# Minibinder mutations against a Roadblock/LAMTOR2 domain-containing protein

The target was a Roadblock/LAMTOR2 domain-containing protein from a Deltaproteobacteria bacterium.

Target sequence: MTFREILERIVLQTPGALAGAVMAADGIPIDELEREEGSVDLTAVAVEFQRVLDQARKVAGALYGPSGGGLEELILITSVHQLYFRQIDDEFFVTIALKTTGSLGKARYLVRSLLQELRDAL

Starting binder sequence: RKTVYIEIIFKDDPSVVVEIEEDFDEDGGVKEVRVRFRALNFSRRQRRRVFRFLRRLLSDPRIQRAFRRLLLFIRRRRR

Predicted starting complex, target first:
Amino acid sequence: MTFREILERIVLQTPGALAGAVMAADGIPIDELEREEGSVDLTAVAVEFQRVLDQARKVAGALYGPSGGGLEELILITSVHQLYFRQIDDEFFVTIALKTTGSLGKARYLVRSLLQELRDAL
Amino acid sequence: RKTVYIEIIFKDDPSVVVEIEEDFDEDGGVKEVRVRFRALNFSRRQRRRVFRFLRRLLSDPRIQRAFRRLLLFIRRRRR
Repeated sequence: MTFREILERIVLQTPGALAGAVMAADGIPIDELEREEGSVDLTAVAVEFQRVLDQARKVAGALYGPSGGGLEELILITSVHQLYFRQIDDEFFVTIALKTTGSLGKARYLVRSLLQELRDAL
Repeated sequence: RKTVYIEIIFKDDPSVVVEIEEDFDEDGGVKEVRVRFRALNFSRRQRRRVFRFLRRLLSDPRIQRAFRRLLLFIRRRRR
């Protein structure tokens, strides 16, 4: 499967999902999908979410040292959006943005079930 | 009212979960912060290190600004 096909499955089958992206570790997207164009300012969201991810990586370093594996998953819930992060491998991760009413559990389940496909598409 | 909730799961030990919840007042100031750890084998030393680091992290004005921006993020169209 391609990244686009995997993102389509995750985003379109998850109630309330707004967007998904496969990103390099520095936050540069490889591919991305919006369920509806313009429904969310993805650039602004991505910038702020990356700041949170960078700090969470510092927590991982404090717990497990510089040789540790880092983050596996991160969930961020605000009064405006839900954001889900999942590490794919050493270099890439996937992120899903949802409405506050969206099914974060379904998004997490689909990402976890398609994780091997994401790795194979790299 | 306005909250940010973060749950962190680590590759090194997926049984450890760090949860952070931060409440904000109307002016964007921090009203309350709650931190919880869920770990089967989390030592007292590990707990102390995490609390110390999280205190420094949550004091960082860049992080507090990011949280406030994520709380107020909406599609700002048509100025």

All structures and binding outcomes here were computed from modeled complexes, not measured.

## Round 1: T3S+R49V

In the starting binder, the first reference, T3 on the first strand grazed target I77, T78 and S79, and R49 on the first helix grazed target A62. The T3S+R49V variant showed unchanged predicted binding and was not kept. S3 stayed peripheral, while V49 settled against target A62 and L63, apparently too small a gain to matter.

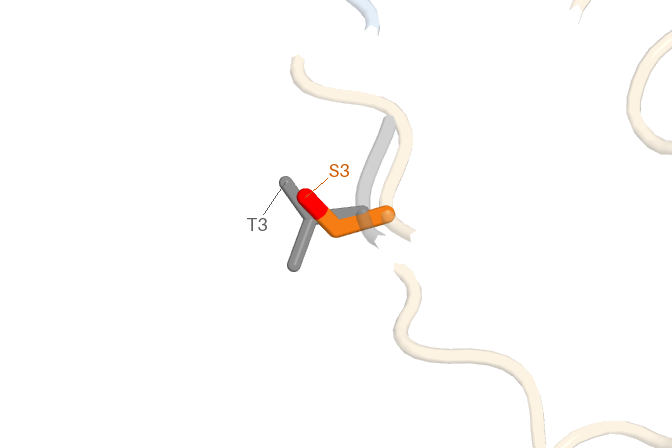
T3S, with no target residue near enough to draw; close-ups show old side chains in gray, new ones in orange and target residues in blue. Throughout, dashed lines are the polar contacts of just the one model drawn; only those that persist from model to model count as bonds in the text.

## Round 2: D12K+I63Y

Binder loop residue D12 lay against target Y64 and G68 and hydrogen-bonded to the G69 backbone; I63, on the second helix, met target Q55. For D12K+I63Y, the predicted binding verdict was unfavorable. Y63 still met Q55, but K12 lost the hydrogen bond, a possible cost of replacing a short acceptor with a long, positive side chain.

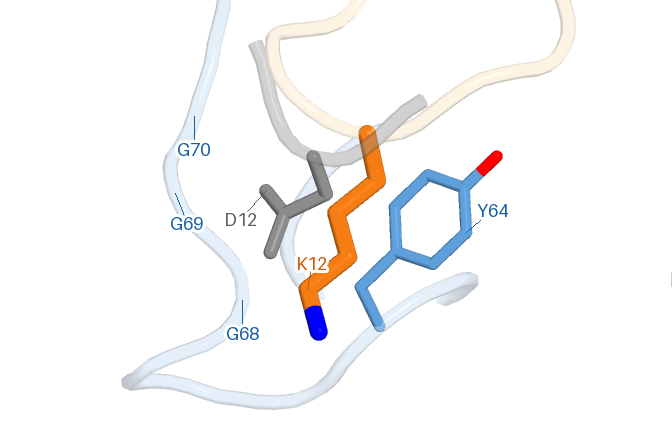
D12K beside target Y64, G68, G69 and G70.

## Round 3: Q46L+R49Q+L54E

On the binder's first helix, Q46 and R49 brushed target L63 and A62, and L54 rested on target V59. The modeled hold of Q46L+R49Q+L54E was neither tighter nor looser, so the reference stayed. None of the new residues kept a steady target contact. The pose shifted, and a new salt bridge from binder E7 to target R108 may have offset the lost packing.

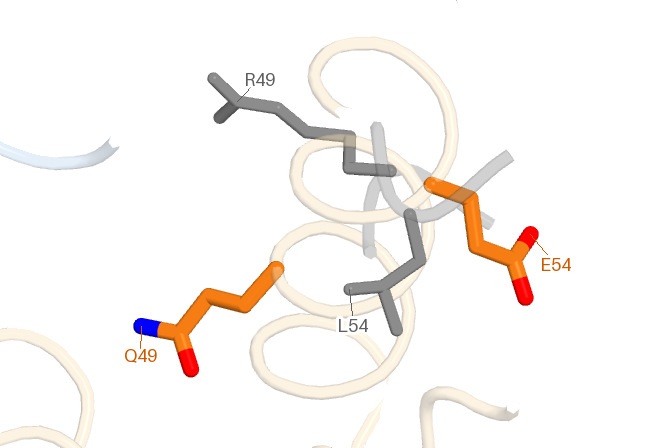
L54E and R49Q, with the old binder laid onto the new pose and no target residue within range.

## Round 4: Y5L+I8P

Binder Y5 paired its backbone with target I77, and I8 nestled against target A56 and L74. Y5L+I8P was predicted to perform far worse than the reference. No reliable pose emerged. Proline lacks a backbone NH and distorts strands, making it the likelier cause, though it was not tested alone.

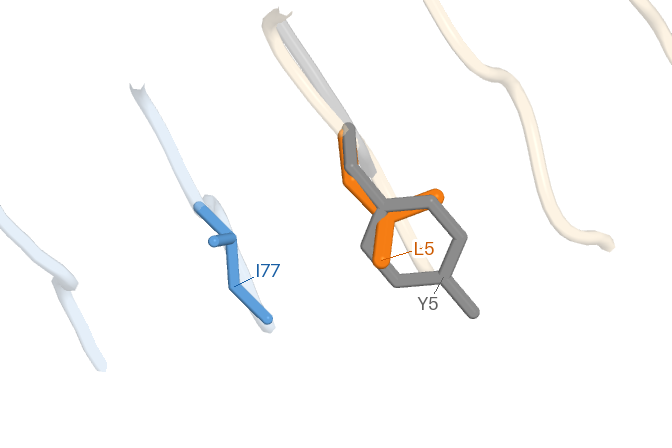
Y5L next to target I77.

## Round 5: I8E

This mutation changed only binder I8, the side chain facing target A56 and L74. The I8E variant was predicted to bind far less tightly than the reference. The model could not place it with confidence, probably because a charge is costly to bury among hydrophobic residues.

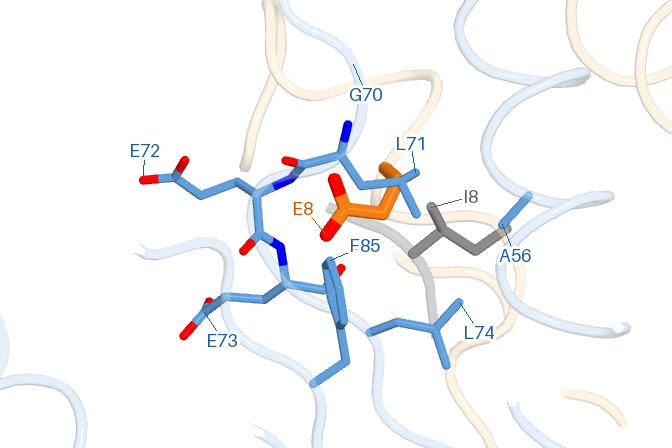
I8E laid onto the earlier pose, near target A56, L71 and L74.

## Round 6: T3V+R55Q+I63L

Binder T3 skimmed target residues 77–79, R55 had no steady partner, and I63 leaned on target Q55. Relative to the reference, T3V+R55Q+I63L sharply lowered predicted affinity. L63 lost Q55, while binder A66 and L70 came away from target R51 and E48. Isoleucine's shape may have helped seat the second helix, though no mutation was isolated.

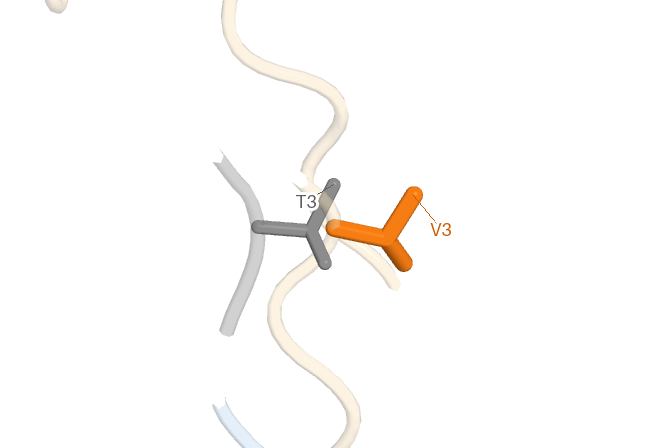
T3V, with no target residue close enough to show.

## Round 7: I6Y+I9T+K11N

Binder I6 sat on target L74 and L76, I9 paired with the backbone of target E72 and E73, and K11 bonded to the target's G70 backbone and formed a salt bridge with D90. The I6Y+I9T+K11N variant showed much poorer predicted binding. Without a trustworthy pose, crowding by tyrosine could not be separated from the loss of packing or charge.

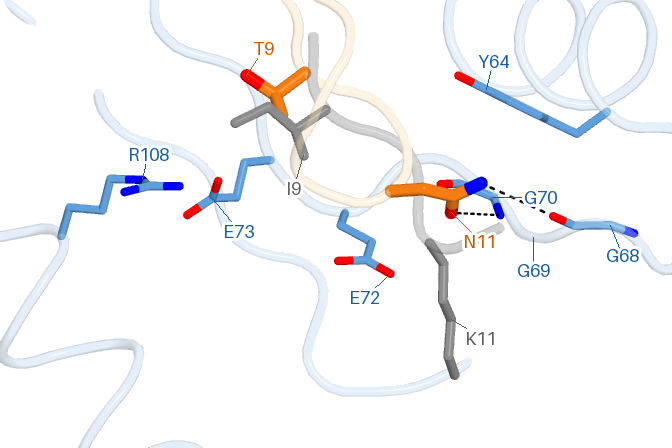
K11N and I9T near target G69, G70, E72 and E73.

## Round 8: Y5F+F10H

Binder Y5 lay along target I77, and F10 filled a pocket of target V59, A60, L63, Y64 and L71. For Y5F+F10H, the computed verdict was strongly unfavorable. No dependable complex formed. Y5F removed only a hydroxyl, so a smaller, polar histidine in the greasy pocket seemed the more probable cause.

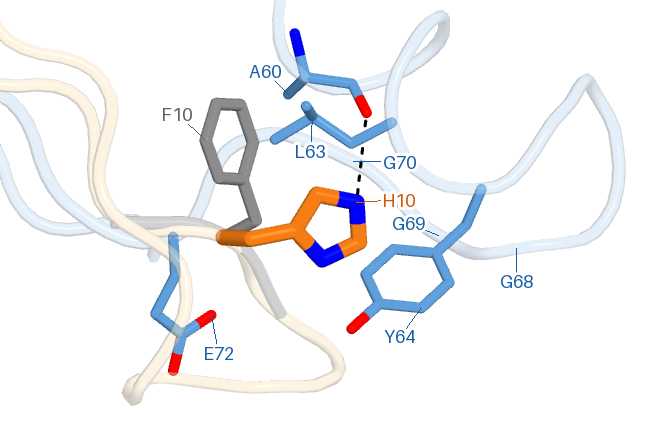
F10H among target A60, L63 and Y64.

## Round 9: R1Q+E7I

Binder R1 just reached target S79, and E7 met target I75 through both backbone bonding and packing. With R1Q+E7I, the predicted hold was neither tighter nor looser, and the reference stood. Both positions kept their contacts, suggesting that backbone pairing mattered more than side-chain identity at position 7.

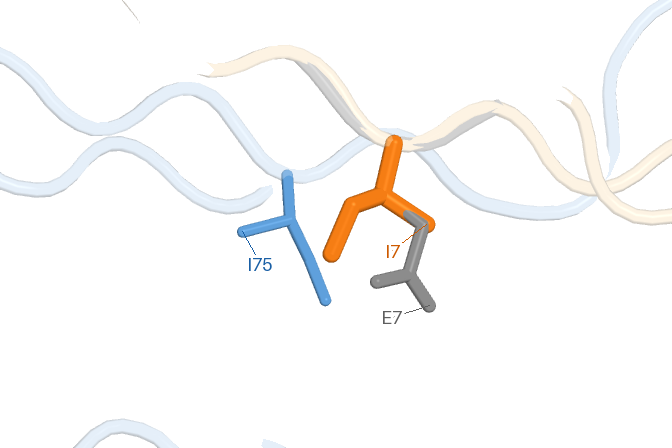
E7I alongside target I75.

## Round 10: V4I+I9Y

On the binder's first strand, V4 lightly touched target I77 and T78, and I9 rested on target E73. V4I+I9Y was predicted to outperform the reference and replaced it. The longer I4 packed against T78, while Y9 preserved the backbone bonds to E72 and E73. Fuller coverage of the target's strand edge may have helped, but either mutation could have been responsible.

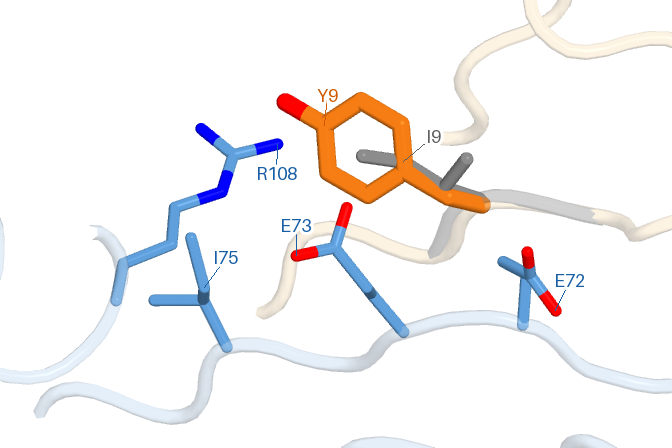
I9Y near target E72, E73, I75 and R108.

## Round 11: F10W+F42V+A66H

Binder F10 occupied its hydrophobic pocket, loop residue F42 covered target L63, and A66 met target R51. F10W+F42V+A66H was predicted to bind less tightly than the reference. W10 additionally reached target A56, and H66 hydrogen-bonded to target E48 and R51, but V42 lost L63. Uncovering L63 or crowding the pocket may have outweighed the gains.

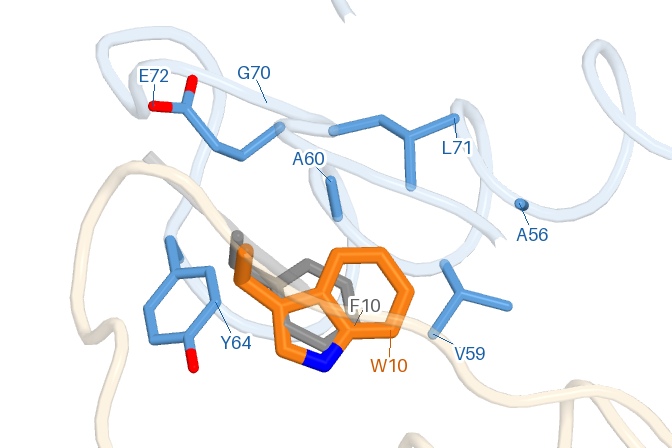
F10W among target A56, V59, A60, Y64 and L71.

## Round 12: F67A+L71A+I74A

In and beyond the binder's second helix, F67 contacted target V52, L71 skirted target residues 78–80, and I74 grazed target H81. Against the reference, F67A+L71A+I74A lowered predicted affinity. No alanine held a steady target contact, and binder I4, F53 and I63 also lost packing. The larger side chains may have braced the binder's own fold.

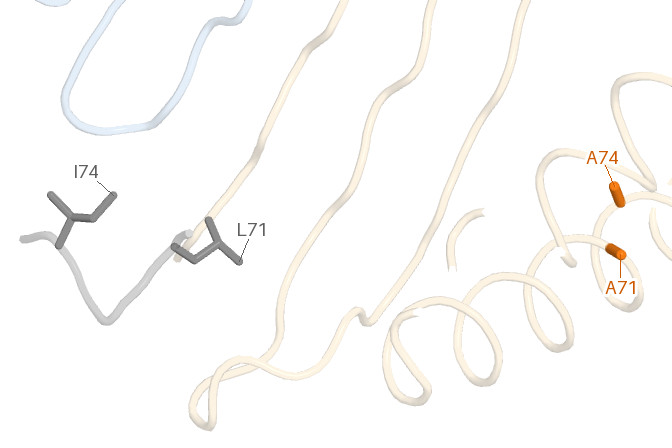
I74A and L71A, with the old binder laid onto the new pose and no target residue nearby.

## Round 13: L57M+A66T

Binder L57, on the first helix, touched target Q55, and A66 touched target R51. The L57M+A66T variant showed better predicted binding and became the reference. M57 kept Q55, while T66 packed against target E48 and hydrogen-bonded to it. A compact hydroxyl donor plausibly suited that carboxylate, although methionine may also have contributed.

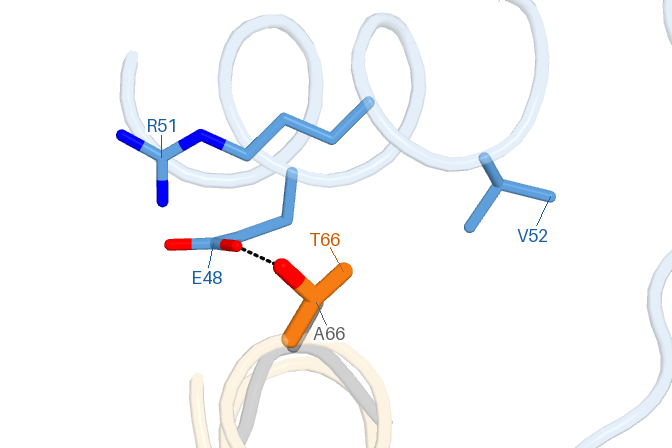
A66T beside target E48, R51 and V52.

## Round 14: R49Q+V50W+T66D

In the new reference, binder R49 hydrogen-bonded to the target's A62 backbone, V50 met target L63, and T66 bonded to target E48. For R49Q+V50W+T66D, the predicted verdict was heavily unfavorable. Q49 lost its bond, and D66 traded E48 for a salt bridge with target R51. W50 stayed on L63, but binder F10 lost target L71. Tryptophan's bulk, or an acid near E48, may have unsettled the interface.

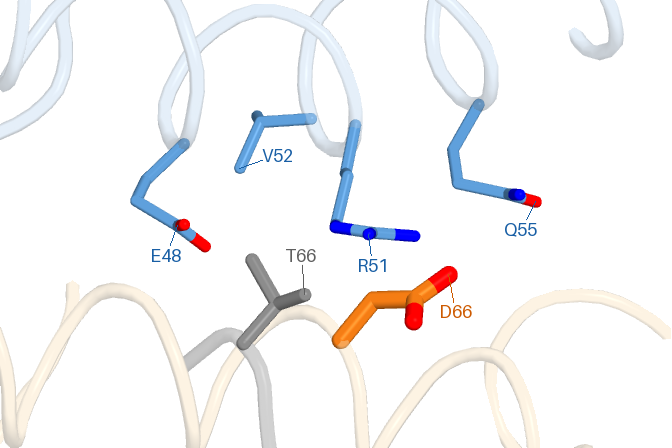
T66D near target E48, R51, V52 and Q55.

## Round 15: I8S+R69P+R77Q

Binder I8 contacted target A56, R69 formed a salt bridge with target E48, and R77 brushed target G38 and D41. The modeled hold of I8S+R69P+R77Q was far looser. Its placement was unreliable. Serine probably underfilled the hydrophobic site, while proline removed the bridging charge and could have broken the second helix.

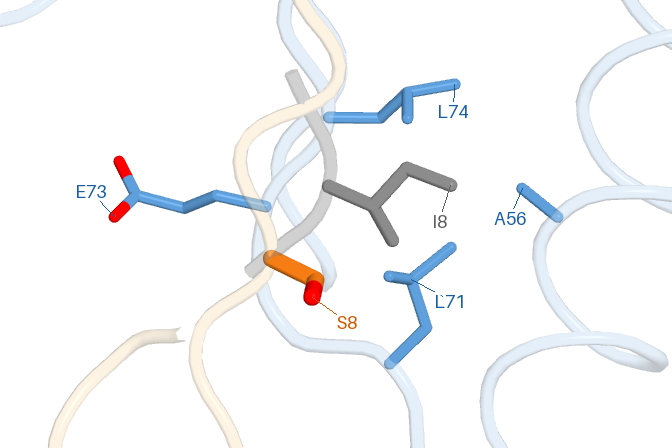
I8S near target A56, L71, E73 and L74.

## Round 16: E22I+R45E+L72V

Binder E22 (second strand), R45 (first helix) and L72 (closing loop) had no steady target partners. E22I+R45E+L72V was predicted to perform better than the reference and was carried forward. Of these, only V72 reached the target, faintly, at V80 and H81. Elsewhere, binder Q46 bonded to the target's L63 backbone, and V50 and F53 gained packing on target V59 and Q55. The mutated residues' own contacts did not explain the gain.

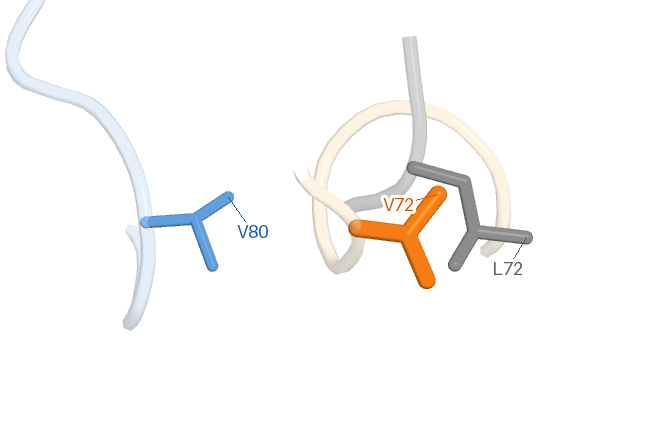
L72V next to target V80.

## Round 17: F73P

Binder F73, in the closing loop, lay against target H81. The F73P variant was predicted to bind more tightly than the reference and took its place. P73 rested on target V80, binder L71 gained a backbone hydrogen bond to target S79, and binder R65 formed a salt bridge with target E48. Proline may have stiffened the loop in a shape suited to this surface.

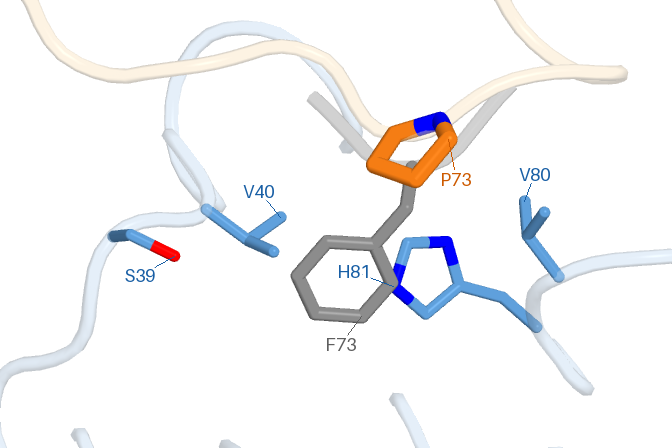
F73P among target S39, V40, V80 and H81.

## Round 18: T3I+P14K

Binder T3 sat loosely by target residues 77–79, and loop residue P14 had no steady partner. T3I+P14K kept predicted affinity at the reference level and was not adopted. I3 remained marginal. K14 reached target Y64, but binder D12 lost that contact and K11 lost its bridge to target D90, so the changes perhaps cancelled.

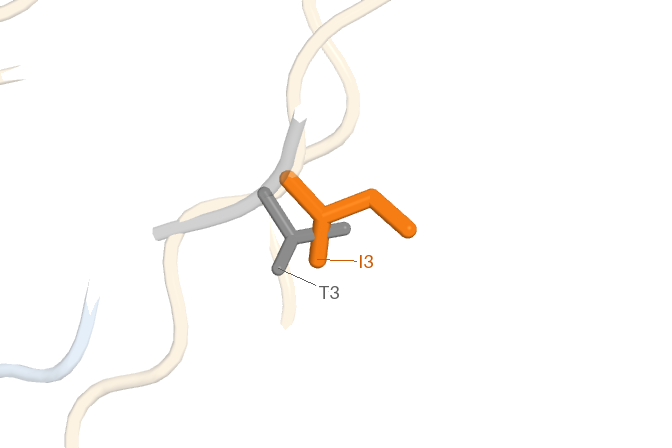
T3I, with no target residue in drawing range.

## Final design and what the target wants

The best design came from round 17. It carried V4I+I9Y+E22I+R45E+L57M+A66T+L72V+F73P and was predicted, with a confidently modeled interface, to bind far better than the start.

Final binder sequence: RKTIYIEIYFKDDPSVVVEIEIDFDEDGGVKEVRVRFRALNFSREQRRRVFRFLRRMLSDPRIQRTFRRLLVPIRRRRR

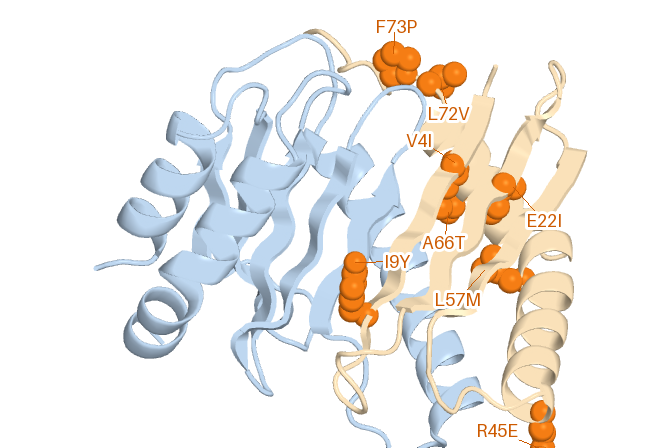
The final complex, with the target pale blue, the binder pale orange and side chains that differ from the start as orange spheres.

The predictions favored a binder strand paired with the target's backbone from E72 to I77, with hydrophobic side chains at binder positions 6, 8 and 10. I8, facing target A56 and L74, had the clearest individual support, and no variant replacing F10 matched its reference. Positions 3 and 7 were more tolerant, and D12 offered an acceptor to the target's G69 backbone.

Along the target's helix, the favored designs covered Q55, V59 and L63 with binder F42, V50, F53, M57 and I63, and met target E48 with the T66 hydroxyl and arginines at 65 and 69. Proline suited loop position 73, beyond which binder residues 74–76 lay along the target's 37–45 stretch.

The predictions argued against charge at binder position 8. Less directly, they disfavored polar residues at 8 or 10, proline in the pairing strand or second helix, an acid facing target E48, and trimming large hydrophobic side chains to alanine.